Designing an antibody Fv against a beta-glucoside EIIA domain

Our target was the EIIA type-1 domain of the Escherichia coli PTS system beta-glucoside-specific EIIBCA component.

Target sequence: DTTFASGLLGKGIAILPSVGEVRSPVAGRIASLFATLHAIGIESDDGVEILIHVGIDTVKLDGKFFSAHVNVGDKVNTGDRLISFDIPAIREAGFDLTTPVLISN

Starting heavy chain (HC) and light chain (LC), each numbered sequentially: VH: EVQLVQSGAEVKKPGSSVKVSCKASGYDFSNYTISWVRQAPGQGLEWMGEISLIFDRTYYAQKFQGRVTITADESTSTAYMELSSLRSEDTAVYYCARGILPHDYFDYWGQGTLVTVSS VL: NFMLTQPHSVSESPGKTVTISCTRSSGSITSQEVQWYQQRPGSAPTTVIYRNSNRPSGVPDRFSGSIDSSSNSASLTISGLKTEDEADYYCQSFDSSADELVFGGGTKLTVL

Structure prediction before any mutation:
Amino acid sequence: DTTFASGLLGKGIAILPSVGEVRSPVAGRIASLFATLHAIGIESDDGVEILIHVGIDTVKLDGKFFSAHVNVGDKVNTGDRLISFDIPAIREAGFDLTTPVLISN
Amino acid sequence: EVQLVQSGAEVKKPGSSVKVSCKASGYDFSNYTISWVRQAPGQGLEWMGEISLIFDRTYYAQKFQGRVTITADESTSTAYMELSSLRSEDTAVYYCARGILPHDYFDYWGQGTLVTVSS
Amino acid sequence: NFMLTQPHSVSESPGKTVTISCTRSSGSITSQEVQWYQQRPGSAPTTVIYRNSNRPSGVPDRFSGSIDSSSNSASLTISGLKTEDEADYYCQSFDSSADELVFGGGTKLTVL
Repeated sequence: DTTFASGLLGKGIAILPSVGEVRSPVAGRIASLFATLHAIGIESDDGVEILIHVGIDTVKLDGKFFSAHVNVGDKVNTGDRLISFDIPAIREAGFDLTTPVLISN
Repeated sequence: EVQLVQSGAEVKKPGSSVKVSCKASGYDFSNYTISWVRQAPGQGLEWMGEISLIFDRTYYAQKFQGRVTITADESTSTAYMELSSLRSEDTAVYYCARGILPHDYFDYWGQGTLVTVSS
Repeated sequence: NFMLTQPHSVSESPGKTVTISCTRSSGSITSQEVQWYQQRPGSAPTTVIYRNSNRPSGVPDRFSGSIDSSSNSASLTISGLKTEDEADYYCQSFDSSADELVFGGGTKLTVL
């Protein structure tokens, strides 16, 4: 993956994914999962809340092209697959896949 | 603690404009979204639009497109909503509310600003 | 474009349980998250349920939210009713086709 830092993120980073999956950056527990599956929150074992938001305005896809592989409350380890998504389909639908990764606490 | 403090009540004539401010404190203003929601007397809540500082985007409800302008000044941590061509049916309490992401739920609300439009 | 329809009013006695419905007129209730806001007279709204069923810190666990895909609706359930729960309650979701947030019409809860 290619990682970009941008002015969009005051307390995080932005990633342009080359692979259509989100893996946990930390060991922890799934704190939140949007019903539209484009964003997921993880609470690390040391209490840091991380929010990963796949793409810009991708909430408008109503969950299309996203699949979840975990549920809220699940324990996860670094590298565990959380969400998968269809990069070509999302781009064809006209959406930017720049993916903010934020500290939400 | 997170606070959203709005400007004071206003009385306006039809055809004029109003600009309501919402000063944020207690958090990093640039990482959040501010929405504007109004409530006419005795009526329900009505979303007007929002500004997302994360995505550097502004979103407007279709009903207000062309009459409402939502802006923010990051240096003062203040959001603004300006509504032009005011009519008597624009009499309402105007709230700002914070969300983390655009189109997300609101976790904190301002106290409201009464705008009265009368001749 | 869809609407969220709530009963205009509901009432119930202290200590009992009330459920306030929020029915989506077109498209699936499950396609977007539902929030619930409480507004006491003369006050700004406050959030009691977000992302269908989560409670913000400080909201008692007697408040719960649920989704029923078969009736295409969301529900706010308040158990152990207290007189302080007397308020207007609004559901809210996102309309992806209109690109705007949508509120239900509101429900006045009276605790007798």

Every structure here was predicted, and every shift in binding came from a computer's assessment of those structures, not from measurement.

Round 1. We began with HC Ile54Phe + HC Leu101Phe + LC Gln32Ser. The isoleucine had touched target Leu102, the leucine target Phe34, Leu51 and His53, and the glutamine had hydrogen-bonded to target Asp62 and the Val59 backbone. The design ranked lower than the start. The pose shifted, HC Phe101 missed target Phe34, and the serine made neither hydrogen bond; either loss could have mattered.

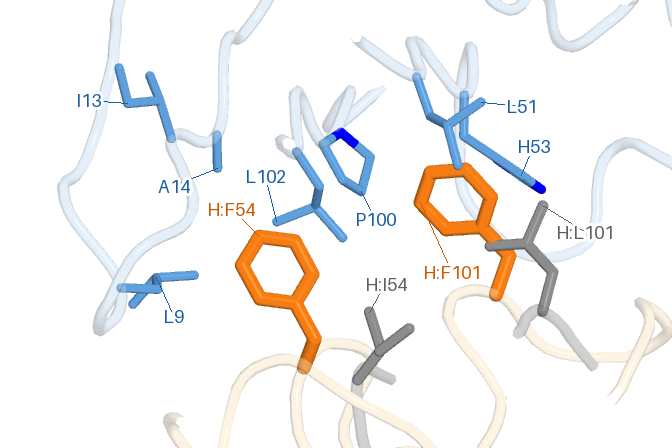
HC Leu101Phe + HC Ile54Phe near target Leu9, Leu51 and Pro100, with old side chains gray, new ones orange and target residues blue. Here and below, any dashes link polar atoms that lie close in one sampled model; the text goes by what most predictions agree on, which may be fewer bonds.

Round 2. Again from the start came HC Leu101Ile + LC Thr30Gly + LC Gln32Met, replacing that same leucine and glutamine, plus a threonine without steady contact. Predicted binding was far stronger, and this became the current lead. The isoleucine kept the leucine's partners, the methionine lay against target Thr36 and Val59, and the glycine grazed target Ala35. Better nonpolar fit was a plausible reason.

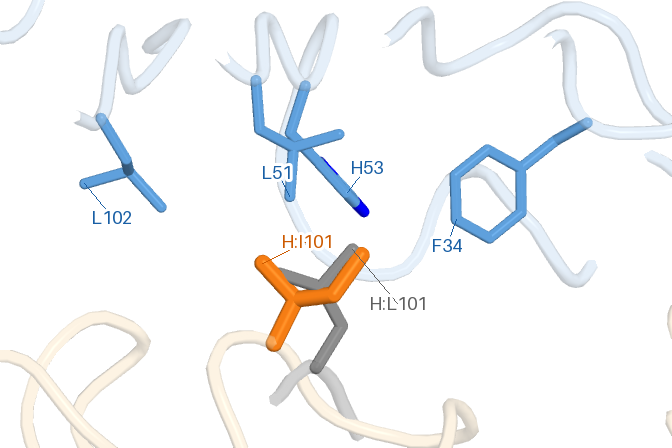
HC Leu101Ile among target Phe34, Leu51, His53 and Leu102.

Round 3. LC Glu33Tyr + LC Ser96Asn replaced a glutamate contacting target Phe34 and the Ala35 backbone, and a serine hydrogen-bonded to target Asp62. The design ranked about level with the current lead, which stayed. The tyrosine bonded to the target's Leu33 backbone and the asparagine to target Val59 and Lys60, apparently an even trade.

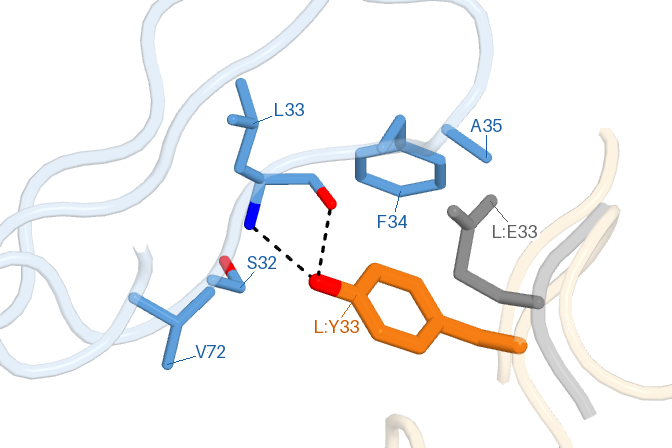
LC Glu33Tyr beside target Ser32, Leu33, Phe34 and Ala35.

Round 4. Next came HC Ile101Leu + LC Phe94Tyr + LC Leu101Trp. The isoleucine had touched target Phe34, Leu51 and His53, the phenylalanine target Val59, and the leucine nothing steadily. This was far inferior by the score. Several contacts with target Phe34 disappeared, the tyrosine only brushed target Val59, and the tryptophan found no partner. Added bulk may have disturbed the loops.

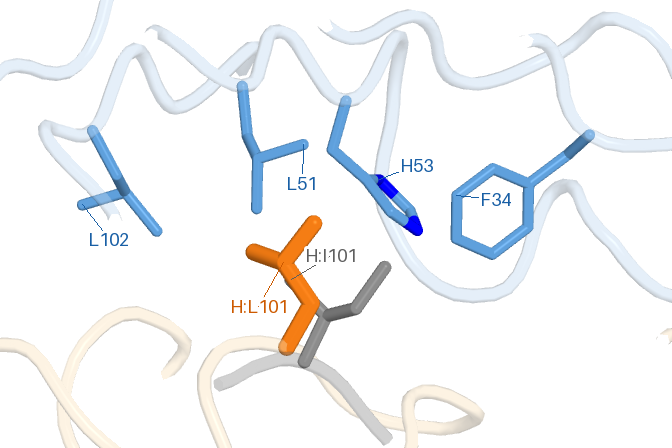
HC Ile101Leu with target Phe34, Leu51, His53 and Leu102.

Round 5. In HC Ile54Phe + HC His103Asp + LC Ser96Arg, the outgoing isoleucine had touched target Pro100 and Leu102, the histidine target Val59, and the serine target Asp62. Predicted binding was weaker than the current lead's. The binder adopted a different pose, with the new aspartate close to target Asp57, where repulsion may have hurt.

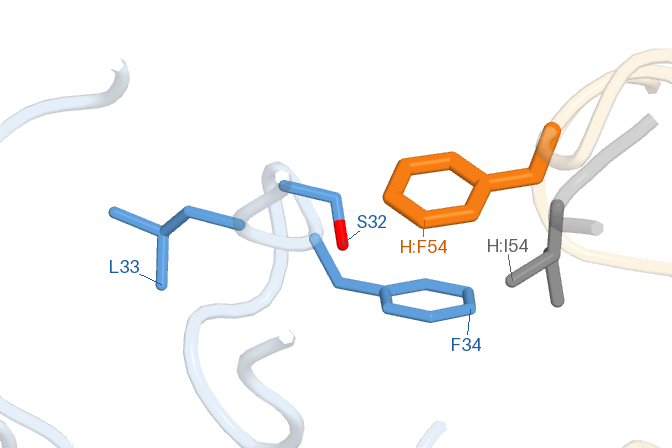
HC Ile54Phe near target Ser32, Leu33 and Phe34, with the old binder overlaid on the new pose.

Round 6. HC His103Ser + LC Met32Tyr + LC Phe94Tyr changed residues surrounding target Val59, the methionine also touching target Thr36. The design ranked lower. Both tyrosines preserved the packing, but the serine scarcely reached target Val59, a possible cost. LC Tyr32 gained a hydrogen bond to target Asp62 while LC Ser96 lost its own.

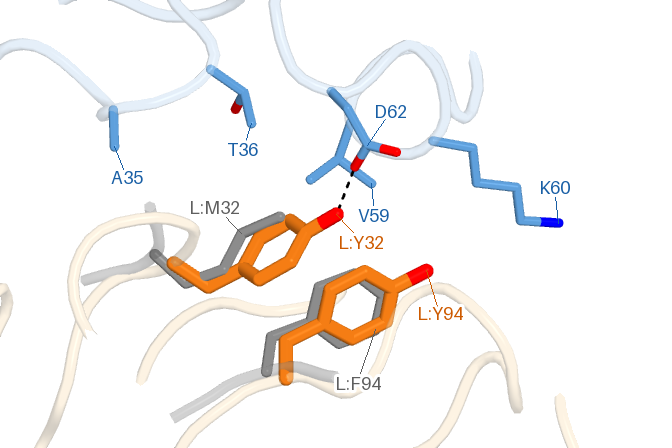
LC Met32Tyr + LC Phe94Tyr around target Thr36, Val59 and Asp62.

Round 7. HC Ile101Leu + LC Met32Gln restored two starting residues, where isoleucine had met target Phe34, Leu51 and His53, and methionine target Thr36 and Val59. This was expected to be a far weaker binder. The leucine kept the same partners and the glutamine recovered its hydrogen bonds. So this pair, more than the glycine, probably explained round 2, though their shares remained unresolved.

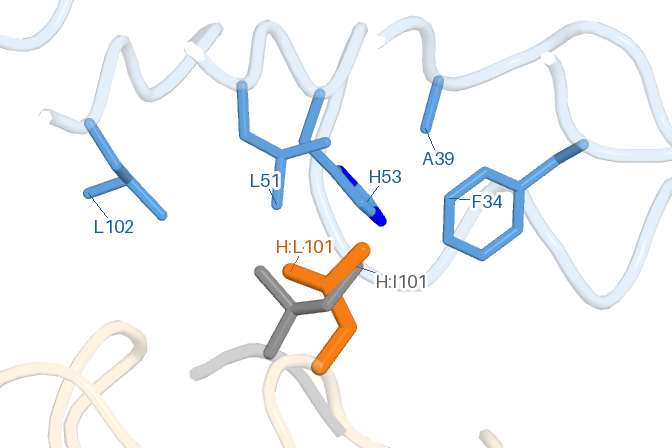
HC Ile101Leu amid target Phe34, Ala39, Leu51 and His53.

Round 8. Then came HC Ile100Phe + HC Ile101Leu + LC Glu33Asp. The first isoleucine had touched target Ser104, the second the target's Phe34 patch, and the glutamate target Phe34 and Ala35. The result was inferior by the score. The phenylalanine added target Leu51 and Leu102, but the shorter aspartate lost target Phe34. That loss, or the leucine, may have outweighed the extra packing.

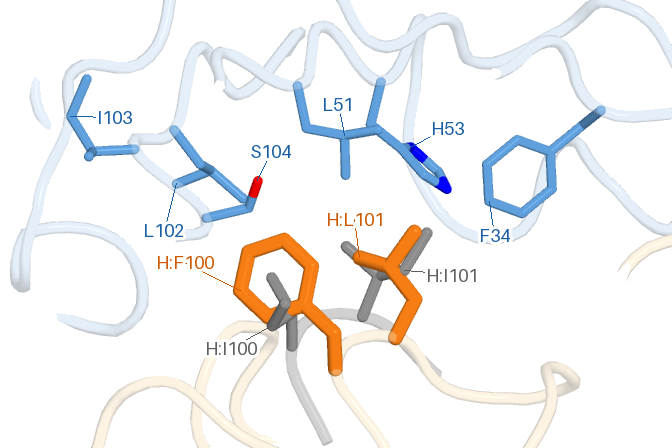
HC Ile101Leu + HC Ile100Phe near target Phe34, Leu51, Leu102 and Ser104.

Round 9. HC Phe55Thr + LC Ser96Arg removed a ring resting on target His53, Ile56 and Pro100, and the serine bonded to target Asp62. Predicted binding was far weaker. The binder could not be placed reliably, so blaming the missing ring or the bulky arginine would be guesswork.

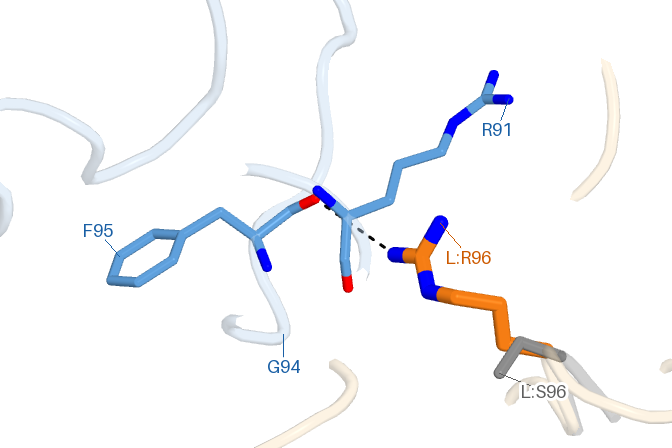
LC Ser96Arg near target Arg91, Gly94 and Phe95, with the old binder superimposed on the new pose.

Round 10. With HC Ile54Arg + HC Asp104Phe + LC Gly30Val, out went an isoleucine on target Pro100 and Leu102, an aspartate on target Phe34, and a glycine grazing target Ala35. The design ranked far lower. The arginine lay against target Leu9 and Leu102, the pose shifted, and HC Ile101 lost target Phe34 and His53. A charge among leucines may have contributed.

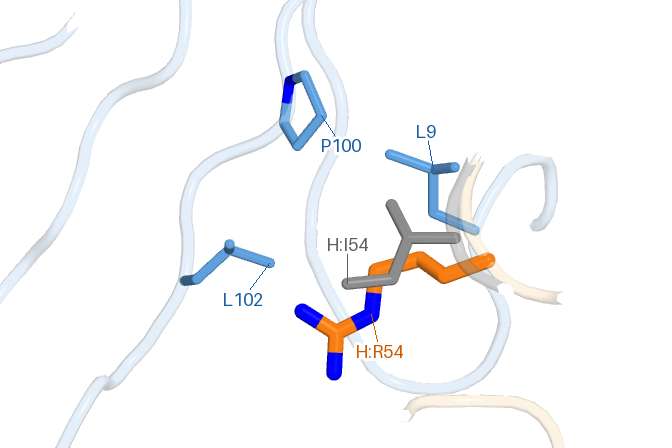
HC Ile54Arg beside target Leu9, Pro100 and Leu102.

Round 11. HC Tyr59His + LC Ser31Ile replaced a tyrosine that leaned on and hydrogen-bonded to target Asp57, and a serine skimming target Ala35 and Thr36. This was far inferior by the score. No dependable pose emerged, leaving the loss of the tyrosine's bond as only a possible cause.

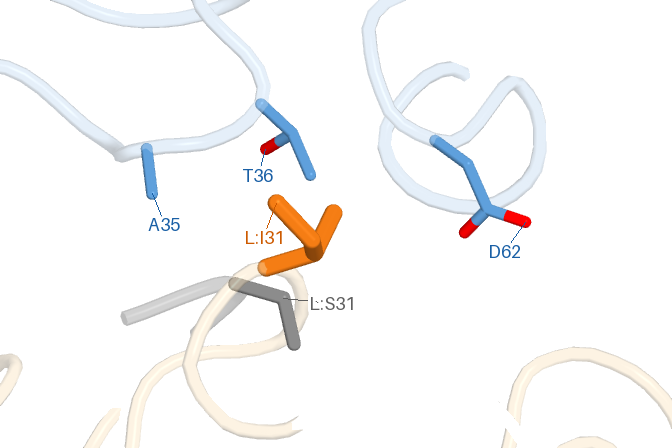
LC Ser31Ile near target Ala35, Thr36 and Asp62.

Round 12. In HC Ile54Phe + HC Ile101Leu + LC Asp99Ile, the isoleucines had covered the target's Leu102 and Phe34 patches, and the aspartate had formed a salt bridge with target Lys60. Predicted binding was weaker. The phenylalanine spread onto target Gly7, Gly12 and Ile13, while LC Ile99 touched the lysine without pairing its charge, plausibly a poor exchange.

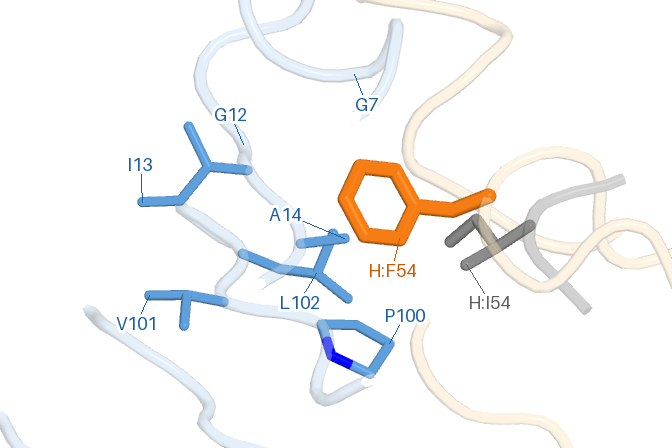
HC Ile54Phe among target Gly7, Gly12, Ile13, Pro100 and Leu102.

Round 13. LC Met32Ile + LC Asp99Ser changed the methionine on target Thr36 and Val59 and that same bridging aspartate. The design was expected to be a weaker binder. The isoleucine merely brushed target Ala35, and the serine target Lys60, suggesting that reach, charge or both had been useful.

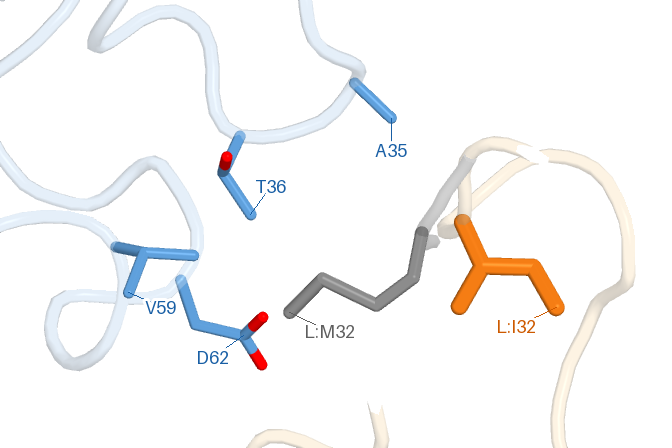
LC Met32Ile with target Ala35, Thr36, Val59 and Asp62.

Round 14. Still working from the round 2 design, HC Ile100Leu + LC Phe94Tyr altered residues touching target Ser104 and Val59, respectively. It was superior by the score and became the current lead. The leucine added target Leu51 and Leu102, while the tyrosine stayed on target Val59. Broader hydrophobic packing seemed a likely reason, though neither change was tested alone.

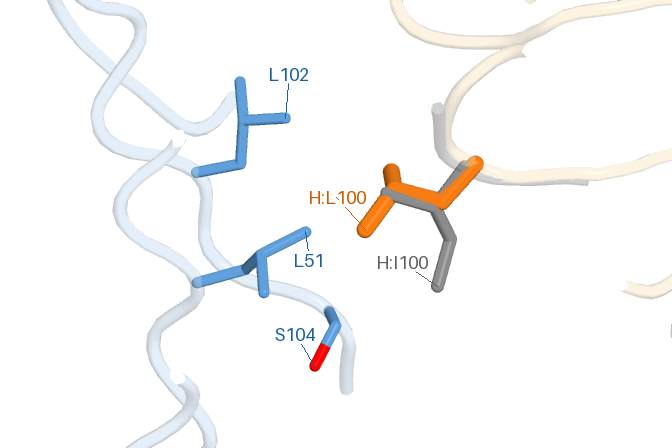
HC Ile100Leu beside target Leu51, Leu102 and Ser104.

Round 15. Next was HC Phe55Tyr + HC Ile101Phe + HC His103Leu. The phenylalanine had touched target His53 and Ile56, the isoleucine target Phe34, Leu51 and His53, and the histidine target Val59. The design ranked far lower than the current lead. Its placement was too uncertain to read contacts, although larger side chains may have crowded target His53.

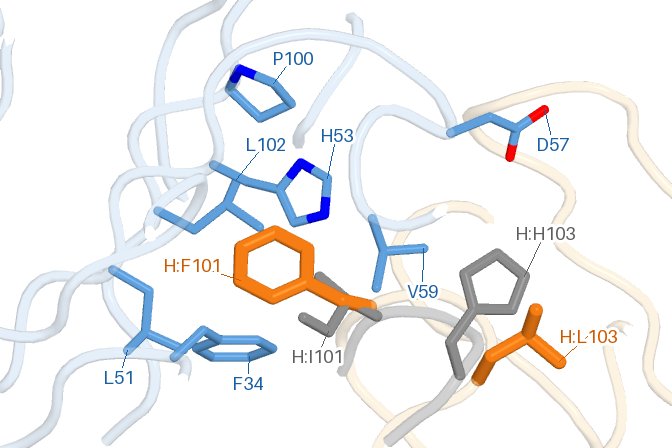
HC Ile101Phe + HC His103Leu near target Phe34, Leu51, His53 and Val59.

Round 16. HC Leu100Glu + HC His103Asp + HC Asp104Phe replaced the leucine on target Leu51, Leu102 and Ser104, the histidine on target Val59, and the aspartate on target Phe34. Predicted binding was far weaker. Again there was no trustworthy pose; acidic groups facing nonpolar surfaces were a reasonable suspect.

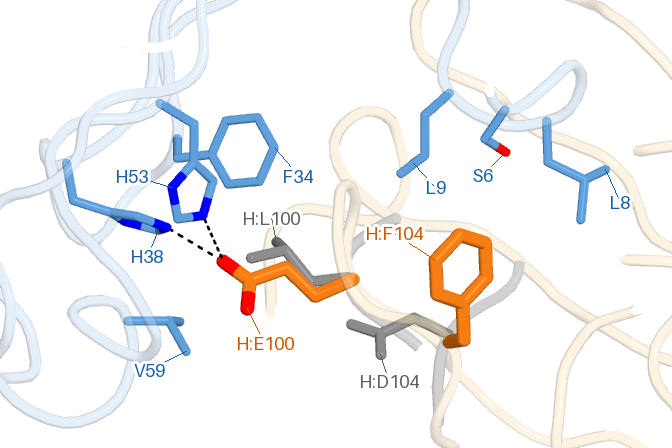
HC Leu100Glu + HC Asp104Phe near target Leu8, Phe34, His53 and Val59, with the old binder overlaid on the new pose.

Round 17. In HC Asp28Ile + LC Ser96Ile + LC Glu100Asp, the outgoing aspartate had grazed target Leu9, Gly10 and Lys11, the serine had bonded to target Asp62, and the glutamate had lacked steady contact. The design ranked higher and became the current lead. HC Ile28 settled against target Gly10 and LC Ile96 against target Lys60 and Asp62, while LC Asp100 remained unengaged. Added packing perhaps outweighed the lost hydrogen bond.

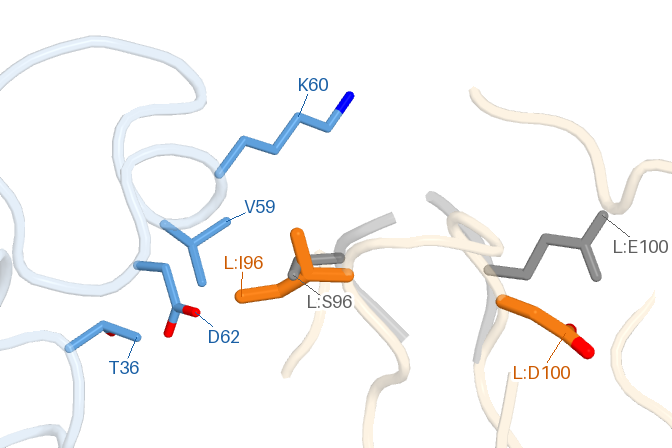
LC Ser96Ile + LC Glu100Asp with target Thr36, Val59, Lys60 and Asp62.

That design was the best overall, carrying the changes from rounds 2, 14 and 17. It ranked far higher than the start, with a confidently predicted interface.

Final sequences: VH: EVQLVQSGAEVKKPGSSVKVSCKASGYIFSNYTISWVRQAPGQGLEWMGEISLIFDRTYYAQKFQGRVTITADESTSTAYMELSSLRSEDTAVYYCARGLIPHDYFDYWGQGTLVTVSS VL: NFMLTQPHSVSESPGKTVTISCTRSSGSIGSMEVQWYQQRPGSAPTTVIYRNSNRPSGVPDRFSGSIDSSSNSASLTISGLKTEDEADYYCQSYDISADDLVFGGGTKLTVL

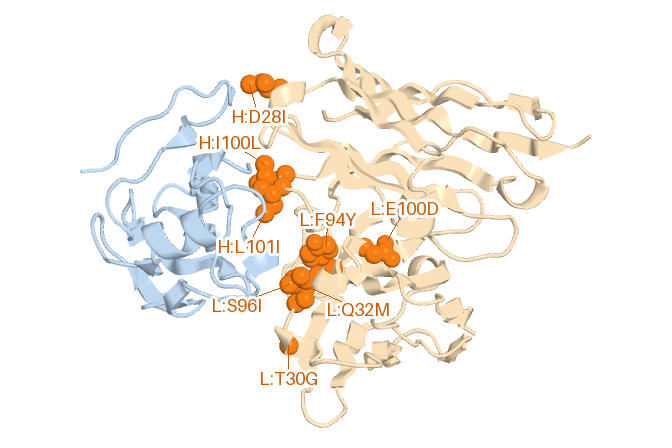
The final complex, with the target pale blue, the binder pale orange and side chains differing from the start as orange spheres.

So what did this target want? The predictions favored medium-sized aliphatic side chains on its hydrophobic patch: HC Ile101 on target Phe34, Leu51 and His53, HC Leu100 on target Leu51 and Leu102, and HC Ile54 on target Pro100 and Leu102. Alongside, the ring of HC Phe55 covered target His53 and Ile56. Flexible LC Met32 and the rings of LC Tyr94 and HC His103 surrounded target Val59, while HC Ile28 and LC Ile96 extended the packing.

They also favored keeping the polar partners: HC Arg57 and HC Tyr59 for target Asp57, LC Asp99 for target Lys60, and LC Glu33 for the target's Ala35 backbone.

Because changes always came in groups, the cautions are tentative. The predictions leaned against leucine or phenylalanine at HC 101, phenylalanine at HC 54, arginine at LC 96, new charges at HC 54, 100 or 103, and replacing HC Phe55.